The starting design is an 80-residue helical minibinder, modelled against the bacterial addiction module toxin RelE.

Target sequence: MKLEFIYYSTRVERVILGLPKDLLTDFFAVQKMMIENGPNLGLPYTRAMGDGLFEIRLEAKDNIARVFYCTFKKSNIVILHSFIKKTRTTPDRELQLAKKRLKEVKQNG

Starting design: MKEEEDDEAELINQIITLIAVAKYFLKNEPDISGELRKEFEEIIKEFKTMKKDDIPEMEKVADKLFELLIKMQKANRERQ

The two are predicted to dock like this:
């Protein structure tokens, strides 16, 4: 079965592919592992956030990022939102944006 | 001053990671164009012939791999 990555929008794609190179390398590595092993790798690479929302955890020596995603129609990973983590906790705004986009993906499916 | 003890080793590990990812996509994505496959092979030849202590050349190889993987991502999106 072929696991495919789909970006919520071209802007989300641009944000991901414009990450600092160390984080982008980590993203590509996690992407490969997800395609090989399934979308739910578990810690330290991914985490379930509840209600069908998941996060990819990107970590490099100078930066931390989070990439929110969901699964759709069995084999699709939809990348919903990404941000570089500036604080110890995820700002609620980032989480709420990902949840809003998750709802839109499920409705417009 | 230094967060890591060996920035050279980190760059090499980055390149090896990017190569492994590119190999995987080329093997498992039948829609990737022959041009992208040739580009990858040229990058591999460059990597195999370069001196591993040549940091500027290693950075160029890493940049080419990033560009290649970004092209693979964009091509997949445009087909979807």
């Amino acid at each position: 079965m072929k696991l495919e990555f789909i970006y919520y929008s071209t802007r989300v794609e641009r944000v991901i592919l414009g990450l600092p190179k160390d984080l982008l390398t980590d993203f590509f590595a996690v992407q490969k592992m997800m395609i090989e092993n399934g979308p739910n790798l578990g810690l330290p690479y991914t985490r379930a956030m509840g209600d069908g929302l998941f996060e990819i955890r990107l970590e490099a020596k100078d930066n931390i990022a989070r990439v929110f995603y969901c699964t759709f129609k069995k084999s699709n990973i939809v990348i919903l939102h990404s941000f570089i983590k500036k604080t110890r906790t995820t700002p609620d705004r980032e989480l709420q944006l990902a949840k809003k986009r998750l709802k839109e993906v499920k409705q417009n499916g | 001053m230094k967060e890591e003890e060996d920035d050279e080793a980190e760059l090499i590990n980055q390149i090896i990671t990017l190569i492994a990812v590119a190999k995987y996509f080329l093997k498992n994505e039948p829609d990737i164009s022959g041009e992208l496959r040739k580009e990858f092979e040229e990058i591999i030849k460059e990597f195999k012939t370069m001196k591993k202590d040549d940091i500027p050349e290693m950075e160029k190889v890493a940049d080419k791999l990033f560009e290649l993987l970004i092209k693979m991502q964009k091509a997949n999106r445009e087909r979807q």

The binder lays its first and third helices against a helical face of the target. From helix 1, Q14, T17 and L18 gather around target T25, while V21, Y24 and F25 cover the stretch from target F28 to E36. From helix 3, F66, L69, I70 and Q73 cover a patch that includes target L17, L24 and F28. Salt bridges join binder E10, E29, D63 and R77 to target K61, K2, K21 and E13, respectively.

All structures and outcomes here come from computation, and none has been measured in an experiment. Each trial edits the working design, the best so far, and is compared with it.

Trial 1. Hypothetically, would A20M/I70M make the binder better or worse at binding the target?

Result: Worse, by prediction. In helix 1, M20 only grazes target K32, as alanine did. In helix 3, M70 rests on target L17, as isoleucine did. The longer, more flexible side chains find no new partners, which may make them a poor bargain, but the contacts do not show which edit is responsible.

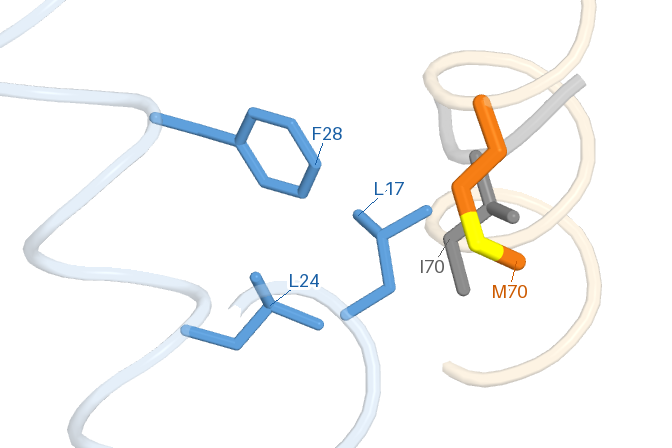
I70M near target L17, L24 and F28, with the old side chain in gray, the new in orange and target residues in blue. Throughout, dashed lines are the polar contacts of just the one model drawn; the text follows the consensus of the predictions, so the two can differ.

Trial 2. How does F66Q/L69V change affinity for the target?

Result: It probably lowers it sharply. Binder F66 lies against target K21, L24 and T25, and L69 against target F28. With a polar amide in place of the ring and a shorter side chain at 69, the model cannot place the binder reliably. Loss of hydrophobic cover on helix 3 is a likely cause, though the two edits are not separated here.

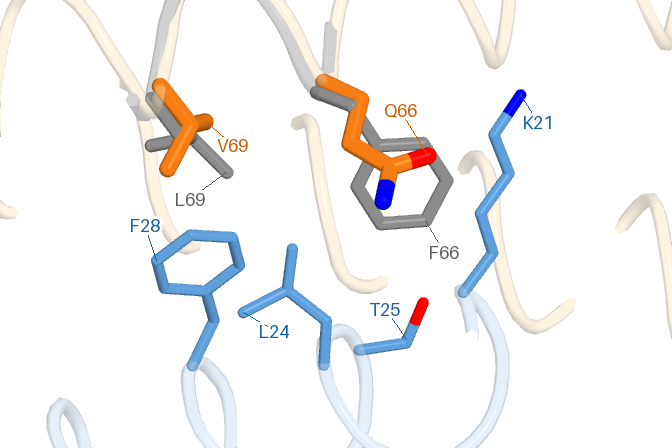
F66Q/L69V, laid onto the working design's pose, with target K21, L24, T25 and F28.

Trial 3. Is the binder weaker after I70V than the working design?

Result: Yes, it is predicted to bind worse. Valine still touches target L17, but it is one carbon shorter and may fill the space less well. Elsewhere, binder E10 loses its salt bridge to target K61. A contact can survive an edit while the interface as a whole suffers.

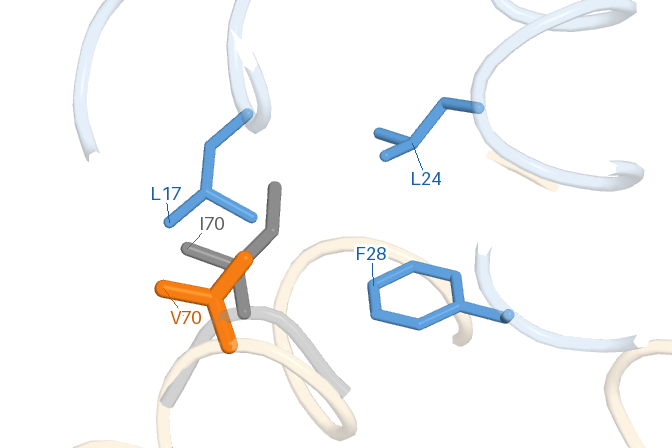
I70V with target L17, L24 and F28.

Trial 4. Is there any binding benefit from E10F?

Result: None; it is a predicted liability. Early in helix 1, the glutamate pairs with target K61. Phenylalanine gives up that salt bridge and leans on target D22 instead. An acidic side chain offers little to a nonpolar ring, so the exchange is plausibly a poor one.

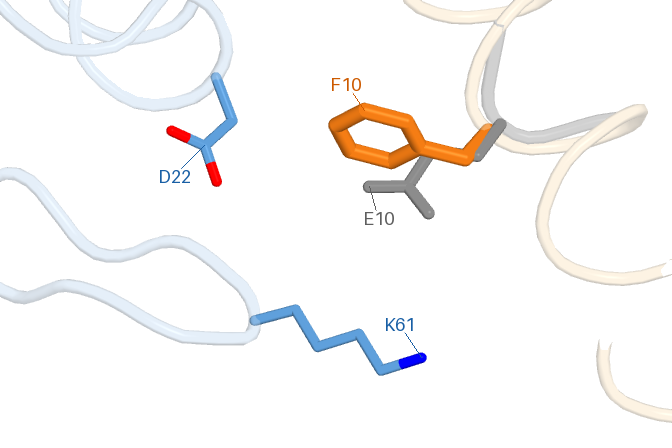
E10F with target D22 and K61.

Trial 5. Can you say whether the binder attaches better after Y24F/L69V?

Result: No, it is expected to attach less well. F24 keeps the tyrosine's contacts with target K32, I35 and E36, and V69 still reaches target F28. The losses appear elsewhere: the salt bridge from binder E10 to target K61, the hydrogen bond from Q14 to target T25, and the packing of F25 on target Q31. This suggests a small shift in seating, which either edit could cause.

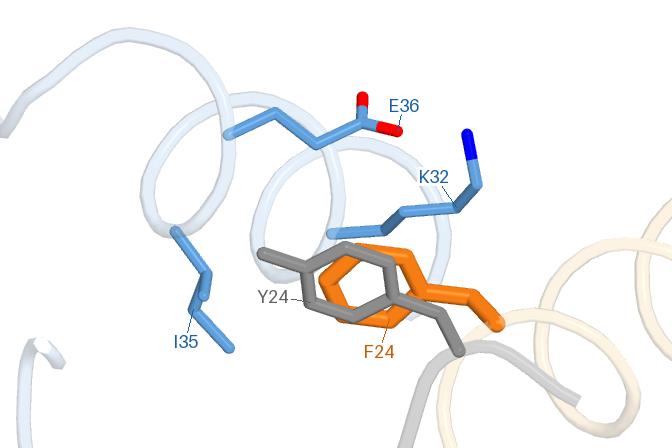
Y24F with target K32, I35 and E36.

Trial 6. For binding, should we keep or toss D63H?

Result: Toss; predicted binding worsens greatly. The aspartate in helix 3 forms a salt bridge with target K21, and with histidine there no dependable binding arrangement emerges. Histidine is bulkier and lacks the negative charge, so this single edit suggests that the charge pair helps to locate the helix.

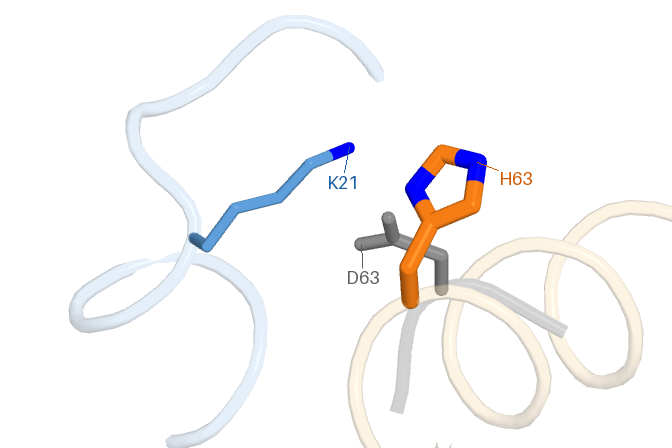
D63H with target K21.

Trial 7. Would Q14D/Y24R, in principle, improve binding or impair it?

Result: The prediction is that it impairs it badly. Binder Q14 hydrogen-bonds to and packs against target T25, while Y24 spreads over target K32, I35 and E36. The variant has no trustworthy placement, so its new contacts are unknown. Aspartate may be too short to stand in for glutamine, and arginine would bring a positive charge near target K32. Either could matter.

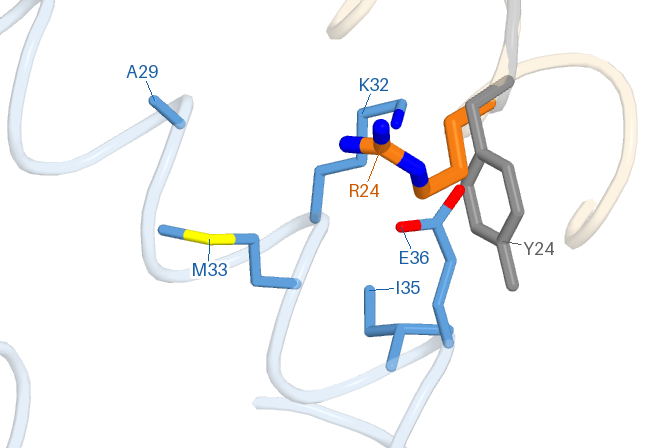
Y24R, laid onto the working design's pose, with target A29, K32, M33, I35 and E36.

Trial 8. What does V21I/L69V do to affinity?

Result: It probably lowers it a great deal. Binder V21 and L69 meet target F28 from different helices, and V21 also touches target K32. Adding a carbon to one and removing a carbon from the other leaves the model unsure where the binder sits. The fit around the target's ring may depend on exact shape, since both replacements are still hydrophobic.

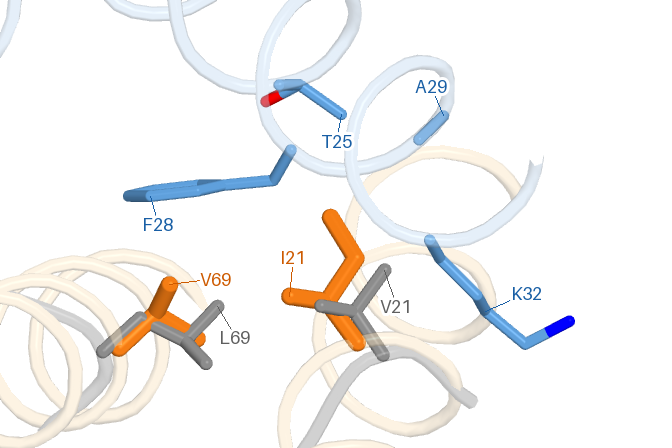
V21I/L69V, laid onto the working design's pose, with target T25, F28, A29 and K32.

Trial 9. Does F25Y/F66L leave a poorer binder than the working design?

Result: Yes, it binds worse in the model. Y25 gains a hydrogen bond to target Q31 but loses the phenylalanine's contact with target I35. L66 keeps target K21 and L24 and trades T25 for F28.

Helix 1 seems to slide as well. Binder T17 moves from target T25 to A29, L18 and A20 pick up target F28 and K32, and the links from E10 to target K61 and Q14 to target T25 disappear. New contacts evidently need not repay the old ones.

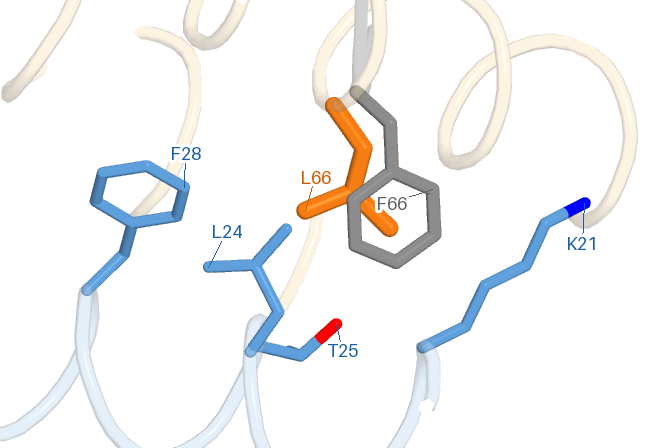
F66L with target K21, L24, T25 and F28.

Trial 10. Does E29H bring any binding benefit?

Result: No, it is computed to be a liability. In the loop after helix 1, the salt bridge from E29 to target K2 gives way to a hydrogen bond from histidine to target E4. The backbone of binder N28 now bonds to target K2, but F25 comes away from target Q31 and I35. That lost packing may outweigh the polar gains.

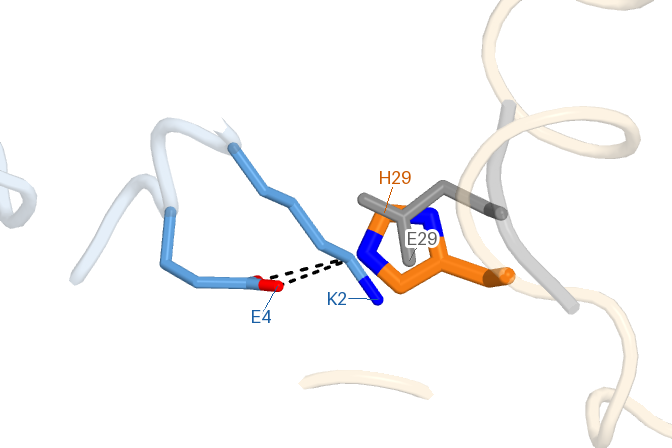
E29H with target K2 and E4.

Trial 11. Could you tell whether, after E29Y/E67A, the binder attaches better than before?

Result: Yes, it is predicted to attach far better, and this becomes the working design. Tyrosine replaces the salt bridge to target K2 with packing on target K2 and I35 and a hydrogen bond to the backbone of target L3. Its ring can cover nonpolar surface while its hydroxyl reaches a polar partner. At the binder's far end, R79 gains a salt bridge with target E4, and Q80 a hydrogen bond to the backbone of target F5.

Position 67, in helix 3, has no lasting target contact as either residue. The contacts point toward Y29, but alanine could help by favoring the helix, so the credit belongs to the pair.

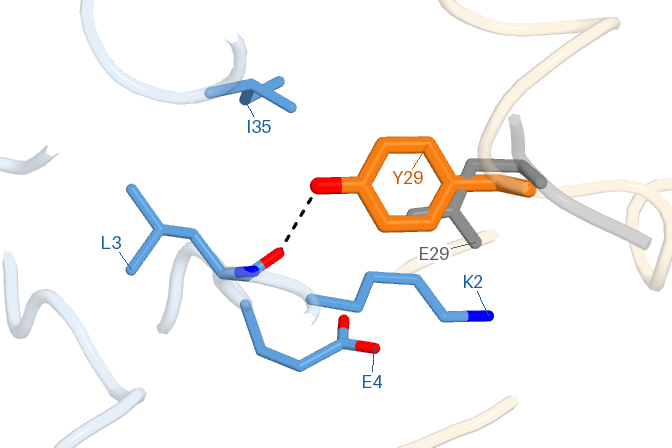
E29Y with target K2, L3, E4 and I35.

Trial 12. As far as binding goes, is D6E one to keep or toss?

Result: Either, since predicted binding is about the same. Neither acid at this spot near the start of helix 1 holds a steady contact with the target, and the charge is conserved, so little change is understandable. The working design retains D6.

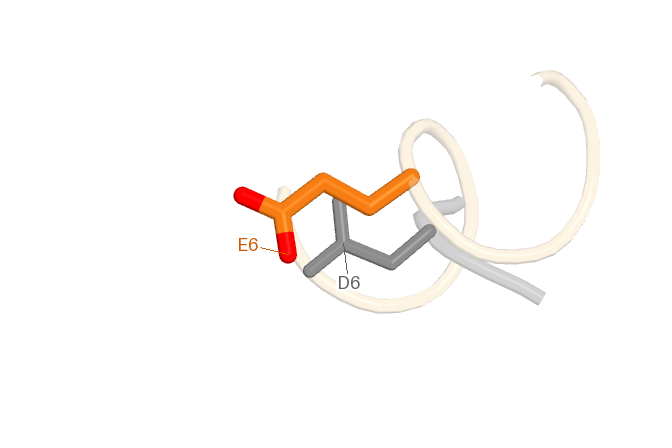
D6E, with no target residue close enough to be drawn.

Trial 13. Suppose we make E10L/F66M: would binding be better or worse?

Result: Worse, according to the model. Leucine cannot form the glutamate's salt bridge and only brushes target K61. M66 keeps the ring's current partners, target K21 and L24, and adds T25 and F28. Binder I70 and K74 also gain packing on target L24 and L17, respectively. The wider contact may not make up for a lost charge pair or a lost rigid ring, and this trial cannot tell which.

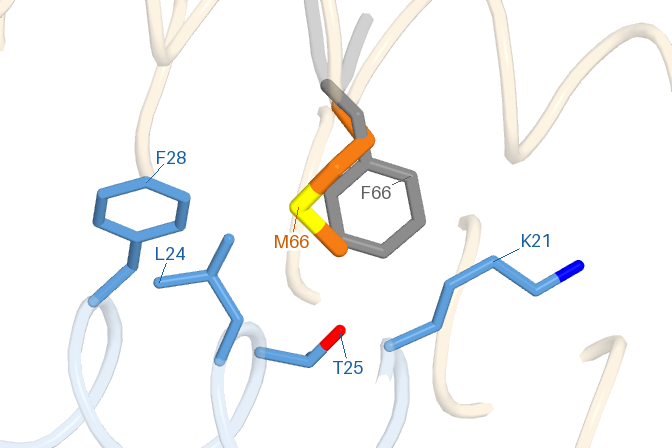
F66M with target K21, L24, T25 and F28.

Trial 14. How does affinity respond to V21K/Y29E?

Result: It probably falls steeply, and no credible complex is modelled. Lysine puts a long, charged side chain where valine nestles against target F28 and K32, which could bring both crowding and repulsion. Glutamate at 29 removes the tyrosine's hold on target K2, L3 and I35. Because the starting design docks with E29, suspicion falls on the lysine, though it is not tested alone.

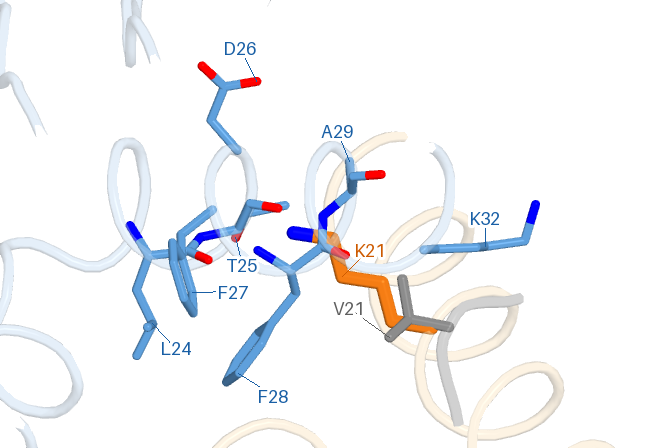
V21K, laid onto the working design's pose, with target L24, T25, D26, F27, F28, A29 and K32.

Trial 15. Is the binder worse off with F66Q alone?

Result: Yes, it is expected to bind much worse. Without the ring against target K21 and L24, the binder's position becomes uncertain. Glutamine alone is enough for that here, whereas the variants with leucine or methionine still dock. The inference is that position 66 needs nonpolar bulk to cover the leucine and the lysine's hydrocarbon stem.

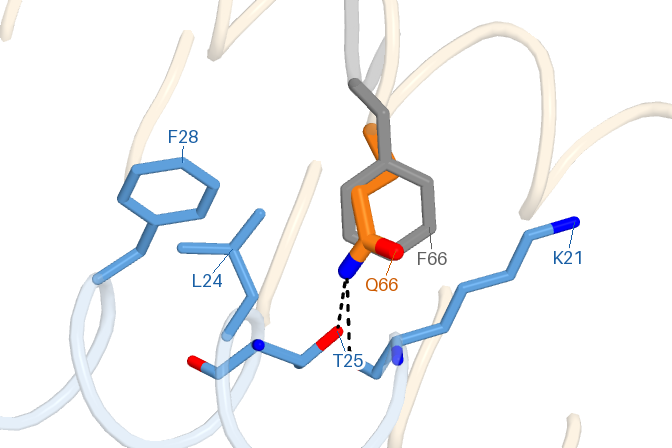
F66Q with target K21, L24, T25 and F28.

Trial 16. Is anything gained in binding from N76I?

Result: No, the model counts it a liability. In the working design, this asparagine near the end of helix 3 hydrogen-bonds to target E4. Isoleucine cannot, and hardly reaches it. Binder F66 gains target F28, but Y29 loses target I35, Q73 loses target L17, and Q80 loses the backbone of target F5. A polar side chain seems better suited beside this acidic strand residue.

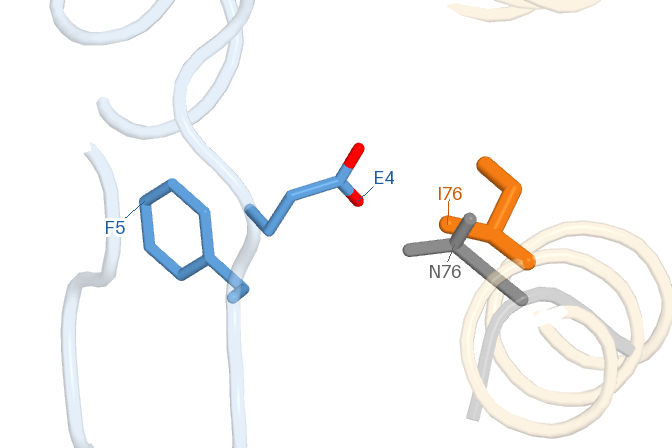
N76I with target E4 and F5.

Trial 17. Would you say the binder holds on better after L69Y?

Result: No, it is predicted to hold far less well, and the model settles on no convincing placement. Leucine packs against target F28 in the middle of the interface. Tyrosine is larger and has a hydroxyl to satisfy, so it may simply not fit there.

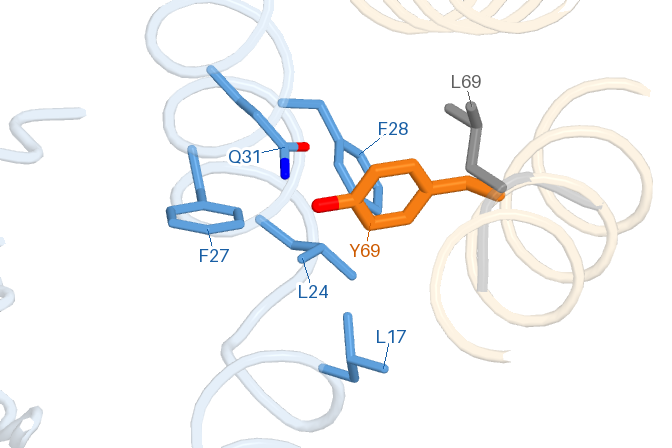
L69Y, laid onto the working design's pose, with target L17, L24, F27, F28 and Q31.

Trial 18. Y24F alone: keep or toss, for binding?

Result: Keep; predicted binding improves, and the edit joins the working design. Phenylalanine packs on target K32, I35 and E36 just as tyrosine does, so the contacts do not explain the gain. The hydroxyl makes no hydrogen bond to the target, and removing it may ease burial of the ring. The loss in trial 5 may therefore reflect L69V, although that variant also lacked E29Y/E67A.

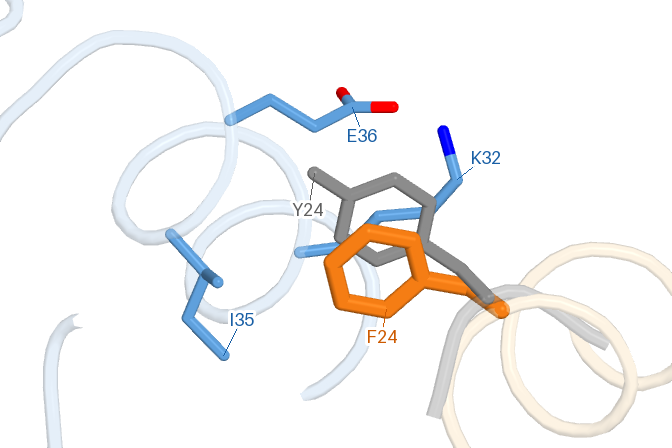
Y24F with target K32, I35 and E36.

The best design overall carries Y24F/E29Y/E67A. Its interface is modelled with confidence, and it is predicted to bind far better than the start.

Final design: MKEEEDDEAELINQIITLIAVAKFFLKNYPDISGELRKEFEEIIKEFKTMKKDDIPEMEKVADKLFALLIKMQKANRERQ

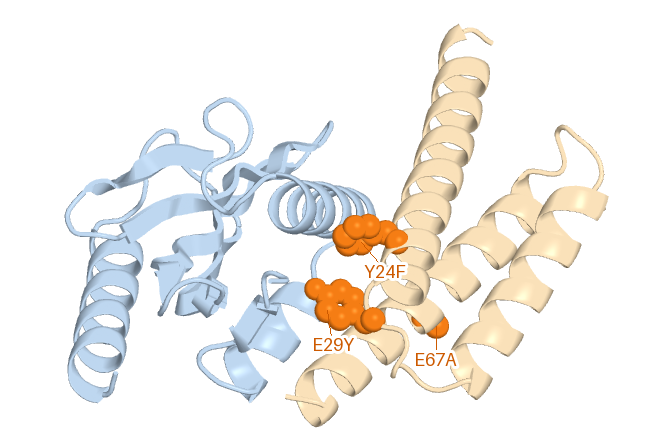
The final complex, with the target in pale blue, the binder in pale orange and side chains that differ from the start as orange spheres.

What, then, does this target want? The predictions favor a closely fitted hydrophobic center: binder V21 and L69 against target F28, I70 against target L17, and F66 over target K21 and L24. Toward target I35 they favor aromatic rings, with phenylalanine at 24 and 25 and tyrosine at 29, the last tested together with A67.

Around that center, they favor an acid at binder 63 for target K21 and a polar residue at 76 near target E4. The final design also relies in the model on Q14 at target T25, Q73 at target Y7 and Q31, R77 at target E13, and R79 and Q80 at target E4, though none is tested alone. Glutamate at 10 fares better than the variants with nonpolar replacements, even though its salt bridge is absent from the final model.

The predictions argue against glutamine at 66, a bulky ring at 69, a shorter side chain at 70 and histidine at 29 or 63. With less certainty, since these come only in paired edits, they also discourage positive charge at 21 or 24 and shrinking L69.